Fv variants against an AsnC/Lrp ligand binding domain protein

The starting design was an antibody Fv that sat on its target, a transcription regulator AsnC/Lrp ligand binding domain-containing protein, mainly through the light chain (LC), with help from CDR-H3 of the heavy chain (HC).

Target: MITAFVLIKTDASRIPETAEEISAIEGISEVYSVTGEWDLIAVARVAQHEDLADVIADKLSKVPAVVHTTTHIAFRAYSQHDLDAAFALGFEE

Starting design: VH: EVQLVQSGAEVKKPGSSVKVSCKASGGIFRNLIISWVRQAPGQGLEWMGVINNYYGTTNYAQKFQGRVTITADESTSTAYMELSSLRSEDTAVYYCARQQRLDYSLSSWGQGTLVTVSS VL: NFMLTQPHSVSESPGKTVTISCTRSSGKIQFSAVQWYQQRPGSAPTTVIYEYDERPSGVPDRFSGSIDSSSNSASLTISGLKTEDEADYYCQSVYNANYELVFGGGTKLTVL

Predicted starting complex, target first:
């Protein structure tokens, strides 16, 4: 599974509406309204790398209120599965 | 590794309620997400609902909405599933399972609790 | 919601390879992670594949998962079949709209 974080600049007057529209895109797992220079962060989770183009380039970037995006593709997700596999870092907090 | 140990088998009459316990060990209980899955004799797996222990929030399968209540007690590291208005078709093995947040997989399973509903 | 359709049963000889399919009725298979569970008679299920193709620790590499976007399906492939692989196998995914977990109907694997 491939995870990507999409940083999104939107029309400031439409942040909640834009977040709802993006969250409805198949392949978008989560959308957060955030502080700082970006307005939203969307999390995409897809089976294969080429599926990201369908989600981000073909759908998310074409949402009318979306002005700019920057995508970070995750190298590794640290999850409960990794901790349950008894990695030393996950056992002793 | 998270281990889940469930309460023992129960025999119930139609119209009553059952409350199954699921004691967790290993890991940090507040960080666990616990799903409940049942299996009628000779049948497949059926998801009932889930609790996120950290927030205390629940999500129930539509079929069980209004009859199922899932809770957690951090002081005893125990999750509970209560099913009310029992019918004979509720006879099943009830499992708790640890759900992973990112992929919704059920990574650890309890041993199961047989609930028999008979008149 | 959607359904996950599996064959009711499959069989194959020891040492051979079997593939169990899981076809999603609506929504795209590639946008919701697929898991596979093994359930031996009288036992609780155990995870053999998660996130389409990942194996938990302790699951032998002869278990593999894959998807086919064009048929909207996932597959569990078991190579080098052993008699201990005789079990029921369930695929599972999530309905993204309301976060309900959905199981396939299950497949009984017989090793002859």

All structures, and all verdicts on whether binding rose, fell or held, were computed rather than measured. Numbering is sequential along each chain, and residues without an HC or LC label belong to the target.

In CDR-L1, LC F31 lay against E26, G27, V46 and V55, while LC K28 and LC Q30 made backbone hydrogen bonds to E26 and A47, respectively. LC E51 and LC Y52 covered M1, and HC R98 formed a salt bridge with D84. Each mutant was compared with the baseline, the best design up to that point.

The first mutant combined LC F31->L, at that CDR-L1 contact, with LC Y99->N in CDR-L3, where tyrosine grazed S29. Relative to the start, it was predicted to bind better, and both substitutions were kept. Leucine still met E26, V46 and V55 and added a backbone hydrogen bond with G27, while asparagine found no lasting partner. The pose shifted, and salt bridges joined LC R24 to E26 and LC E51 to R45. The smaller leucine may have let the backbones approach, though its effect was not isolated.

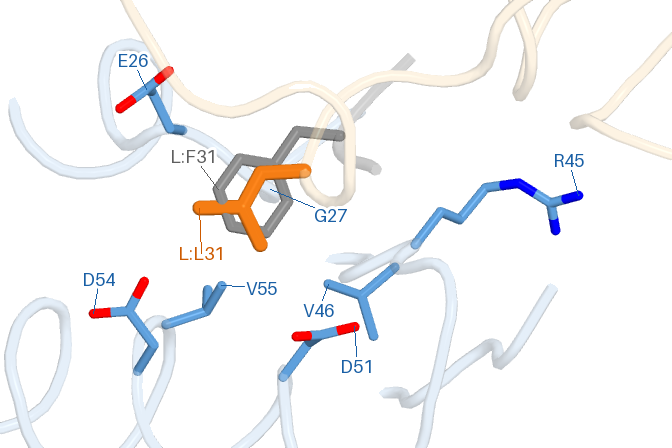
LC F31->L near E26, G27, V46 and V55, with the old side chain gray, the new one orange and target residues blue. Here and below, any dashes link polar atoms that lie close in one sampled model; the text goes by what most predictions agree on, which may be fewer bonds.

HC R101->Y replaced a CDR-H3 arginine that formed a salt bridge with E30. With it applied, predicted binding was reduced. Tyrosine hydrogen-bonded to E30 and Y32, but the Fv moved and lost LC contacts with G27, R45 and M1. The rigid ring may have fitted only at the light chain's expense.

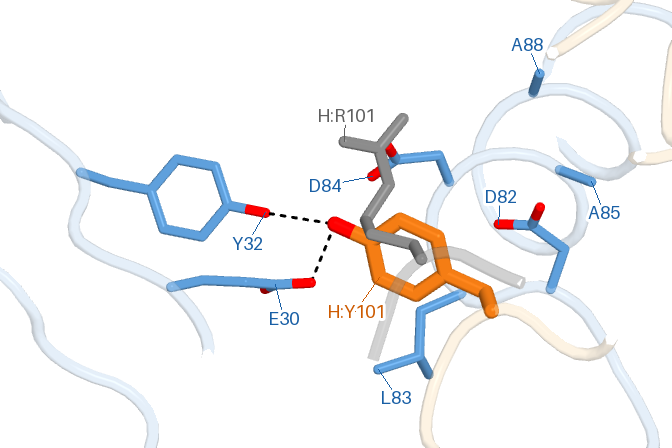
HC R101->Y beside E30 and Y32.

HC Y54->R changed a CDR-H2 residue with no stable contact, and came with LC N96->S, where asparagine rested on E26. Computationally, this mutant bound comparably to the baseline and was not kept. Arginine only brushed A86 and serine still lay against E26, which may explain the lack of effect.

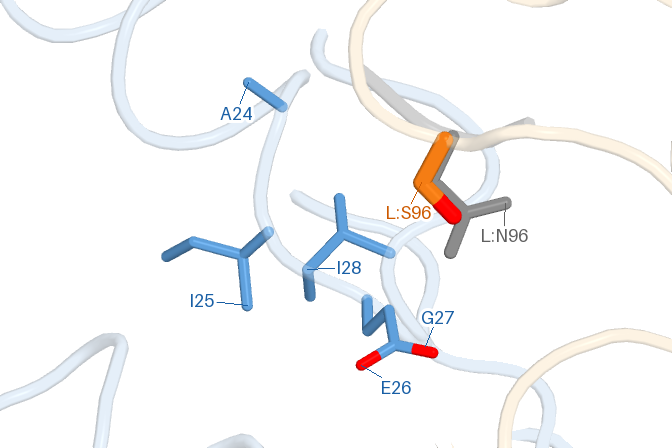
LC N96->S beside the target's A24 to I28 stretch.

The same positions, one free and one against E26, then received HC Y54->W and LC N96->D. Relative to the baseline, the pair was predicted to bind worse. Tryptophan made no consistent contact, while aspartate stayed on E26 and hydrogen-bonded to the G27 backbone. A negative charge beside E26 was plausibly unfavorable, although the tryptophan could have contributed.

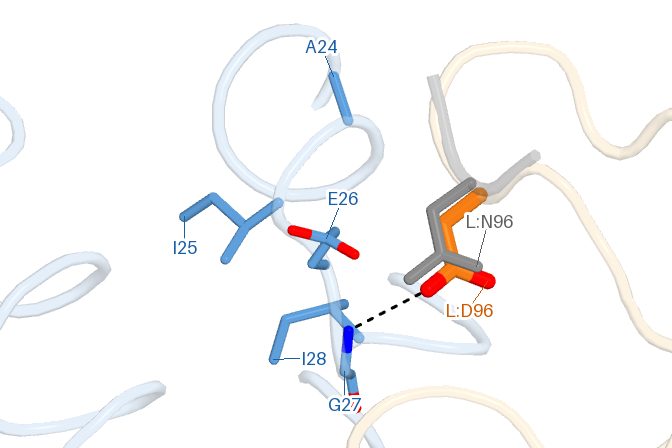
LC N96->D beside E26 and G27.

HC Q100->Y replaced a CDR-H3 glutamine that skimmed H81 and D82, and LC N99->K replaced the unengaged asparagine. With both applied, modelled binding was enhanced, and this became the baseline. Tyrosine lay along Q80, H81 and D84, hydrogen-bonding to D84. Lysine reached the backbone of S23 and I28, and in the shifted pose LC N96 bonded to the backbone of S23, I25 and I28. A broader ring and a long donor suited to backbone carbonyls could both have helped.

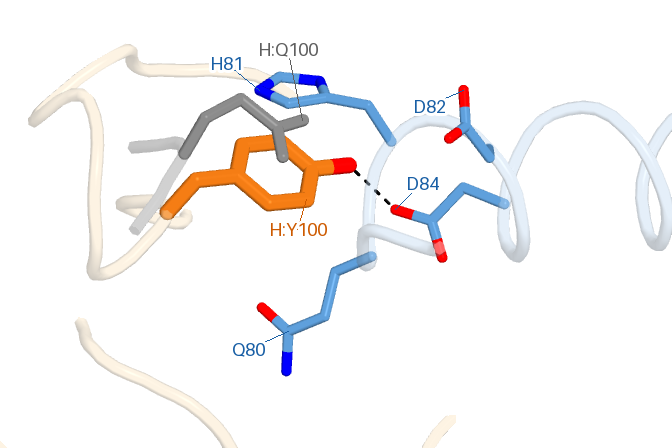
HC Q100->Y among Q80, H81, D82 and D84.

HC R101->S and HC D103->F altered the salt-bridge partner of E30 and a hydrogen-bond partner of H81. Computationally, the mutant compared unfavorably with the baseline. Serine hydrogen-bonded to E30 and phenylalanine leaned on R45 and H81, but HC Y100 lost its bond to D84. The loop apparently sat less well, through either substitution or both.

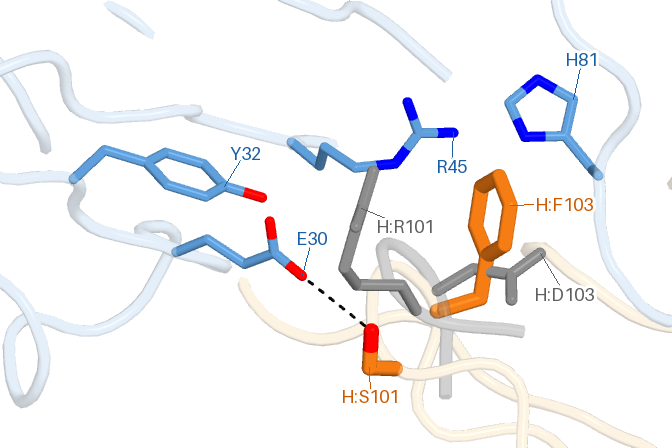
HC R101->S and HC D103->F with E30, Y32, R45 and H81.

HC Y100->W exchanged the tyrosine on Q80, H81 and D84, while HC Y104->S exchanged one bonded to the S29 backbone. Predicted binding was about the same, so the baseline stood. Tryptophan only grazed H81, serine had no regular partner, and HC R101 left E30 for R45. HC D103 traded its bond with H81 for one with S29. The contacts did not explain why these losses cost so little.

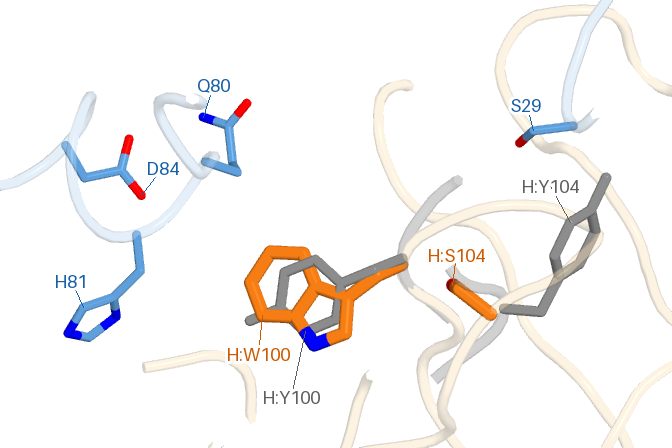
HC Y100->W and HC Y104->S with S29, Q80, H81 and D84.

LC L31->Y changed the leucine against E26, V46 and V55, alongside LC V94->S at a position without stable target contact. With these applied, expected binding fell. Tyrosine covered the same patch but lacked the backbone bond to G27, as phenylalanine had, and LC K28 lost a salt bridge with D54. This suggested that a ring was too bulky here, though the serine might also have unsettled CDR-L3.

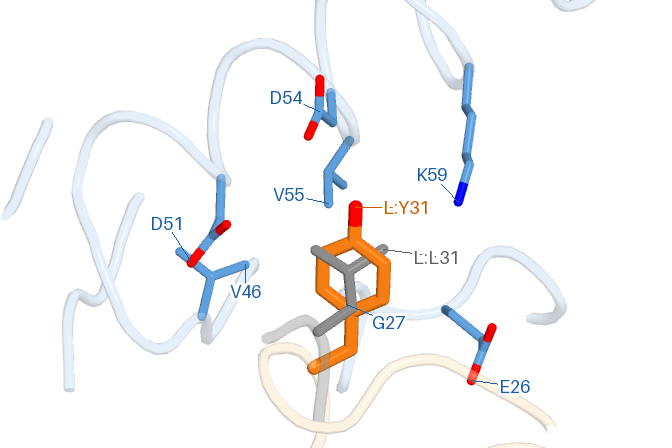
LC L31->Y near E26, G27, V46, D54 and V55.

LC K99->H replaced the lysine bonded to the backbone of S23 and I28. In the computation, it bound less well than the baseline. Histidine made only glancing contact with S23 and S29, and LC N96 lost its bond to S23. Shorter and mostly uncharged, histidine probably could not serve those carbonyls as lysine did.

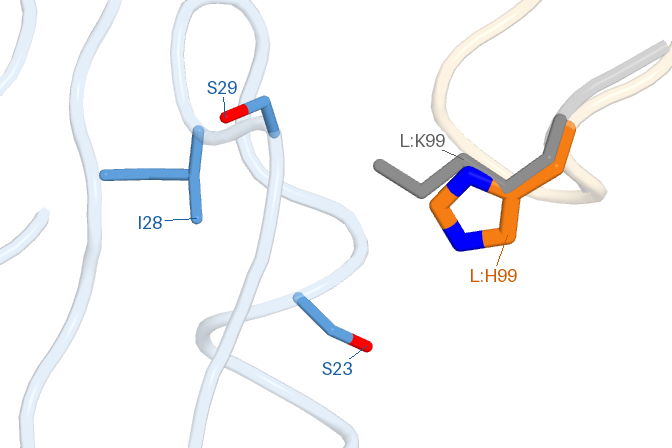
LC K99->H with S23, I28 and S29.

LC Q30->M altered a residue that touched D51 and paired with the A47 backbone, and LC N96->I altered the asparagine bonded to S23, I25 and I28. Relative to the baseline, the mutant was predicted to bind far worse. It could not be placed reliably on the target, so its contacts were unknown. Isoleucine's side chain cannot form hydrogen bonds, a plausible cause, but methionine was not tested separately.

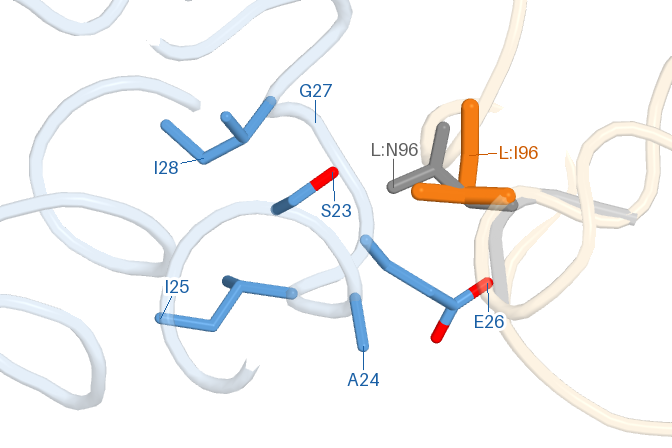
LC N96->I, overlaid on the baseline pose, beside S23, I25 and I28.

HC S105->P replaced a CDR-H3 serine hydrogen-bonded to H81. With proline in place, predicted binding improved, and the substitution was carried forward. Proline settled against L83 as the pose shifted. HC R98 lost its salt bridge with D84, and HC R101 moved from E30 to the like-charged R45. Nonpolar contact with L83, perhaps with a stiffer loop, apparently outweighed the lost charge pairs.

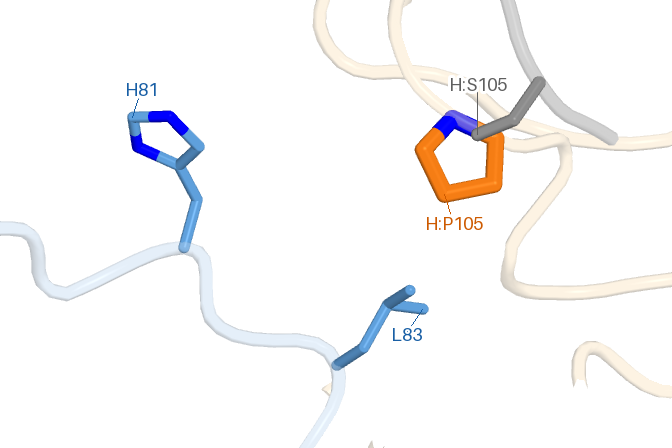
HC S105->P with H81 and L83.

HC R101->Q changed the arginine now lying on R45, and LC K99->L changed the lysine bonded to S23. Computationally, this mutant bound far less well than the baseline. Glutamine scarcely reached E30 and Y32, and leucine held no contact. HC D103 and LC E51 gained salt bridges with R45, but HC Y104 and LC T47 came off L83. Losing the lysine's backbone bond and some cover on L83 may both have mattered.

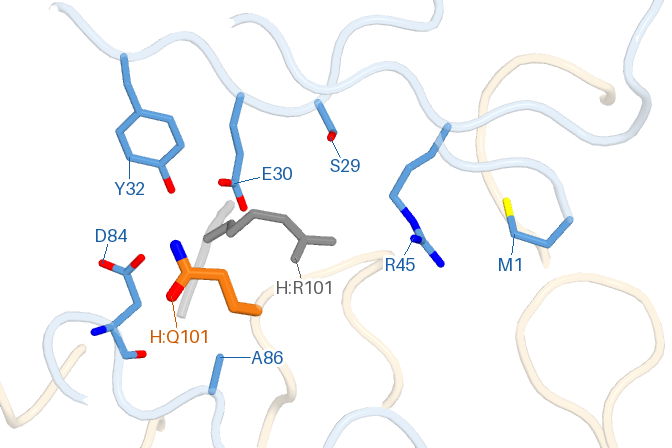
HC R101->Q near E30, Y32 and R45.

HC D103->L and HC S107->L replaced an aspartate bonded to S29 and a serine touching L83. The pair was predicted to bind worse than the baseline. The leucines met S29 and F87, respectively, while HC Y104, LC T47 and LC Y50 lost L83. The added nonpolar bulk seemingly displaced a better fit around that residue.

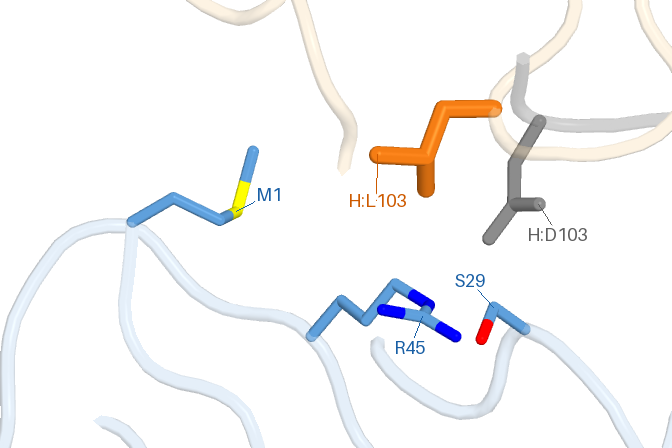
HC D103->L with M1, S29 and R45.

HC R101->G, on its own, removed the side chain resting on R45. With it applied, modelled binding was greatly reduced. Glycine made no lasting contact, LC T47 and LC P56 left L83, and LC N96 lost its bond to S23, although HC D103 gained a salt bridge with R45. Arginine's long side chain probably supported the pose despite the nearby positive charge, and glycine may also have loosened the loop.

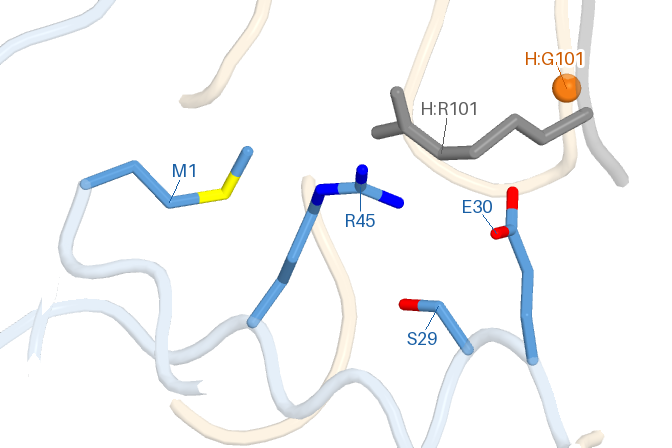
HC R101->G near S29, E30 and R45.

HC Y104->M replaced a tyrosine lying against L83. Computationally, it bound comparably to the baseline, which was retained. Methionine just brushed F87, and LC T47 and LC P56 lost L83. New contacts from HC R101 to S29 and from LC N96 to E26 may have compensated.

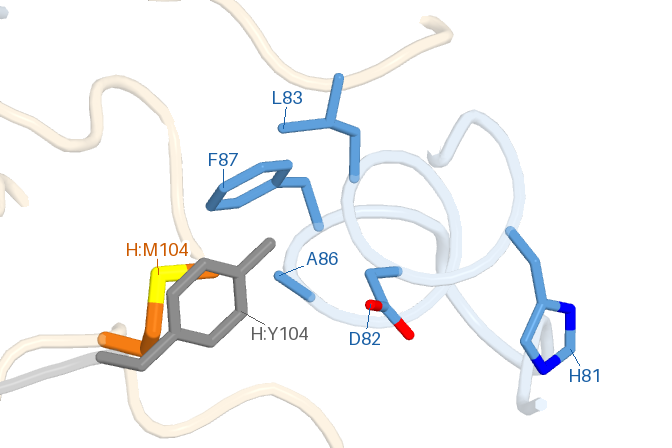
HC Y104->M near L83 and F87.

HC Y100->R replaced the tyrosine resting on H81. Relative to the baseline, it was predicted to bind worse. Arginine only skimmed Q80, D82 and L83, and LC T47 and LC P56 again left L83. Since tryptophan had been tolerated in a double mutant, an aromatic ring may suit H81 better than a flexible, charged chain.

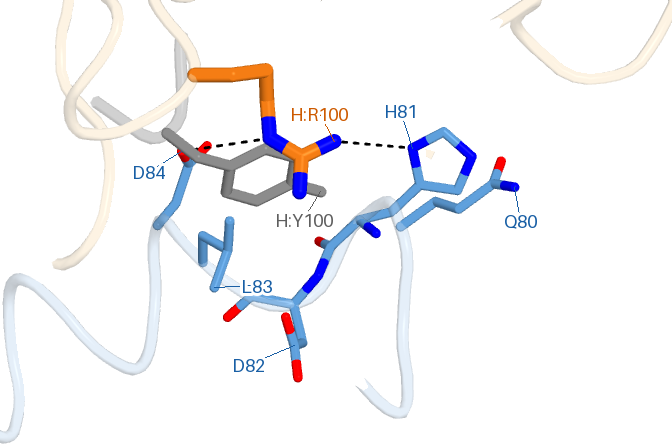
HC Y100->R near Q80, H81, D82 and L83, with the baseline overlaid on the mutant's pose.

The best design overall carried LC F31->L, LC Y99->K (by way of asparagine), HC Q100->Y and HC S105->P. It was predicted to bind far better than the start, with a confidently modelled interface.

Final design: VH: EVQLVQSGAEVKKPGSSVKVSCKASGGIFRNLIISWVRQAPGQGLEWMGVINNYYGTTNYAQKFQGRVTITADESTSTAYMELSSLRSEDTAVYYCARQYRLDYPLSSWGQGTLVTVSS VL: NFMLTQPHSVSESPGKTVTISCTRSSGKIQLSAVQWYQQRPGSAPTTVIYEYDERPSGVPDRFSGSIDSSSNSASLTISGLKTEDEADYYCQSVYNANKELVFGGGTKLTVL

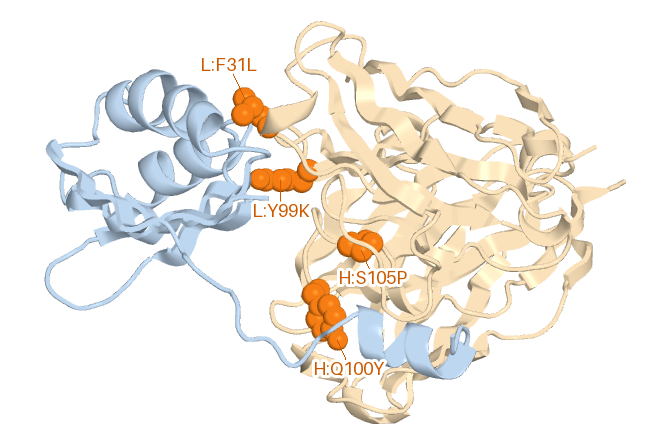
The final complex, with the target pale blue, the binder pale orange and side chains that differ from the start as orange spheres.

Taken together, the predictions favored a light chain that hydrogen-bonded to the target backbone from S23 to I28. That meant leucine rather than a ring at LC 31, against V46 and V55, asparagine at LC 96 and a long, charged lysine at LC 99. Basic residues at LC 24 and LC 28 paired with E26 and D54. In CDR-H3, they favored an aromatic residue at HC 100 against H81, arginine at HC 101 whether or not it paired with E30, and proline at HC 105 against L83. HC 104 was more tolerant.

The predictions argued against replacing HC R101 or LC K99, and against arginine at HC 100. On the weaker evidence of double mutants, they also disfavored acidic or nonpolar residues at LC 96 and large nonpolar ones at HC 103 and HC 107.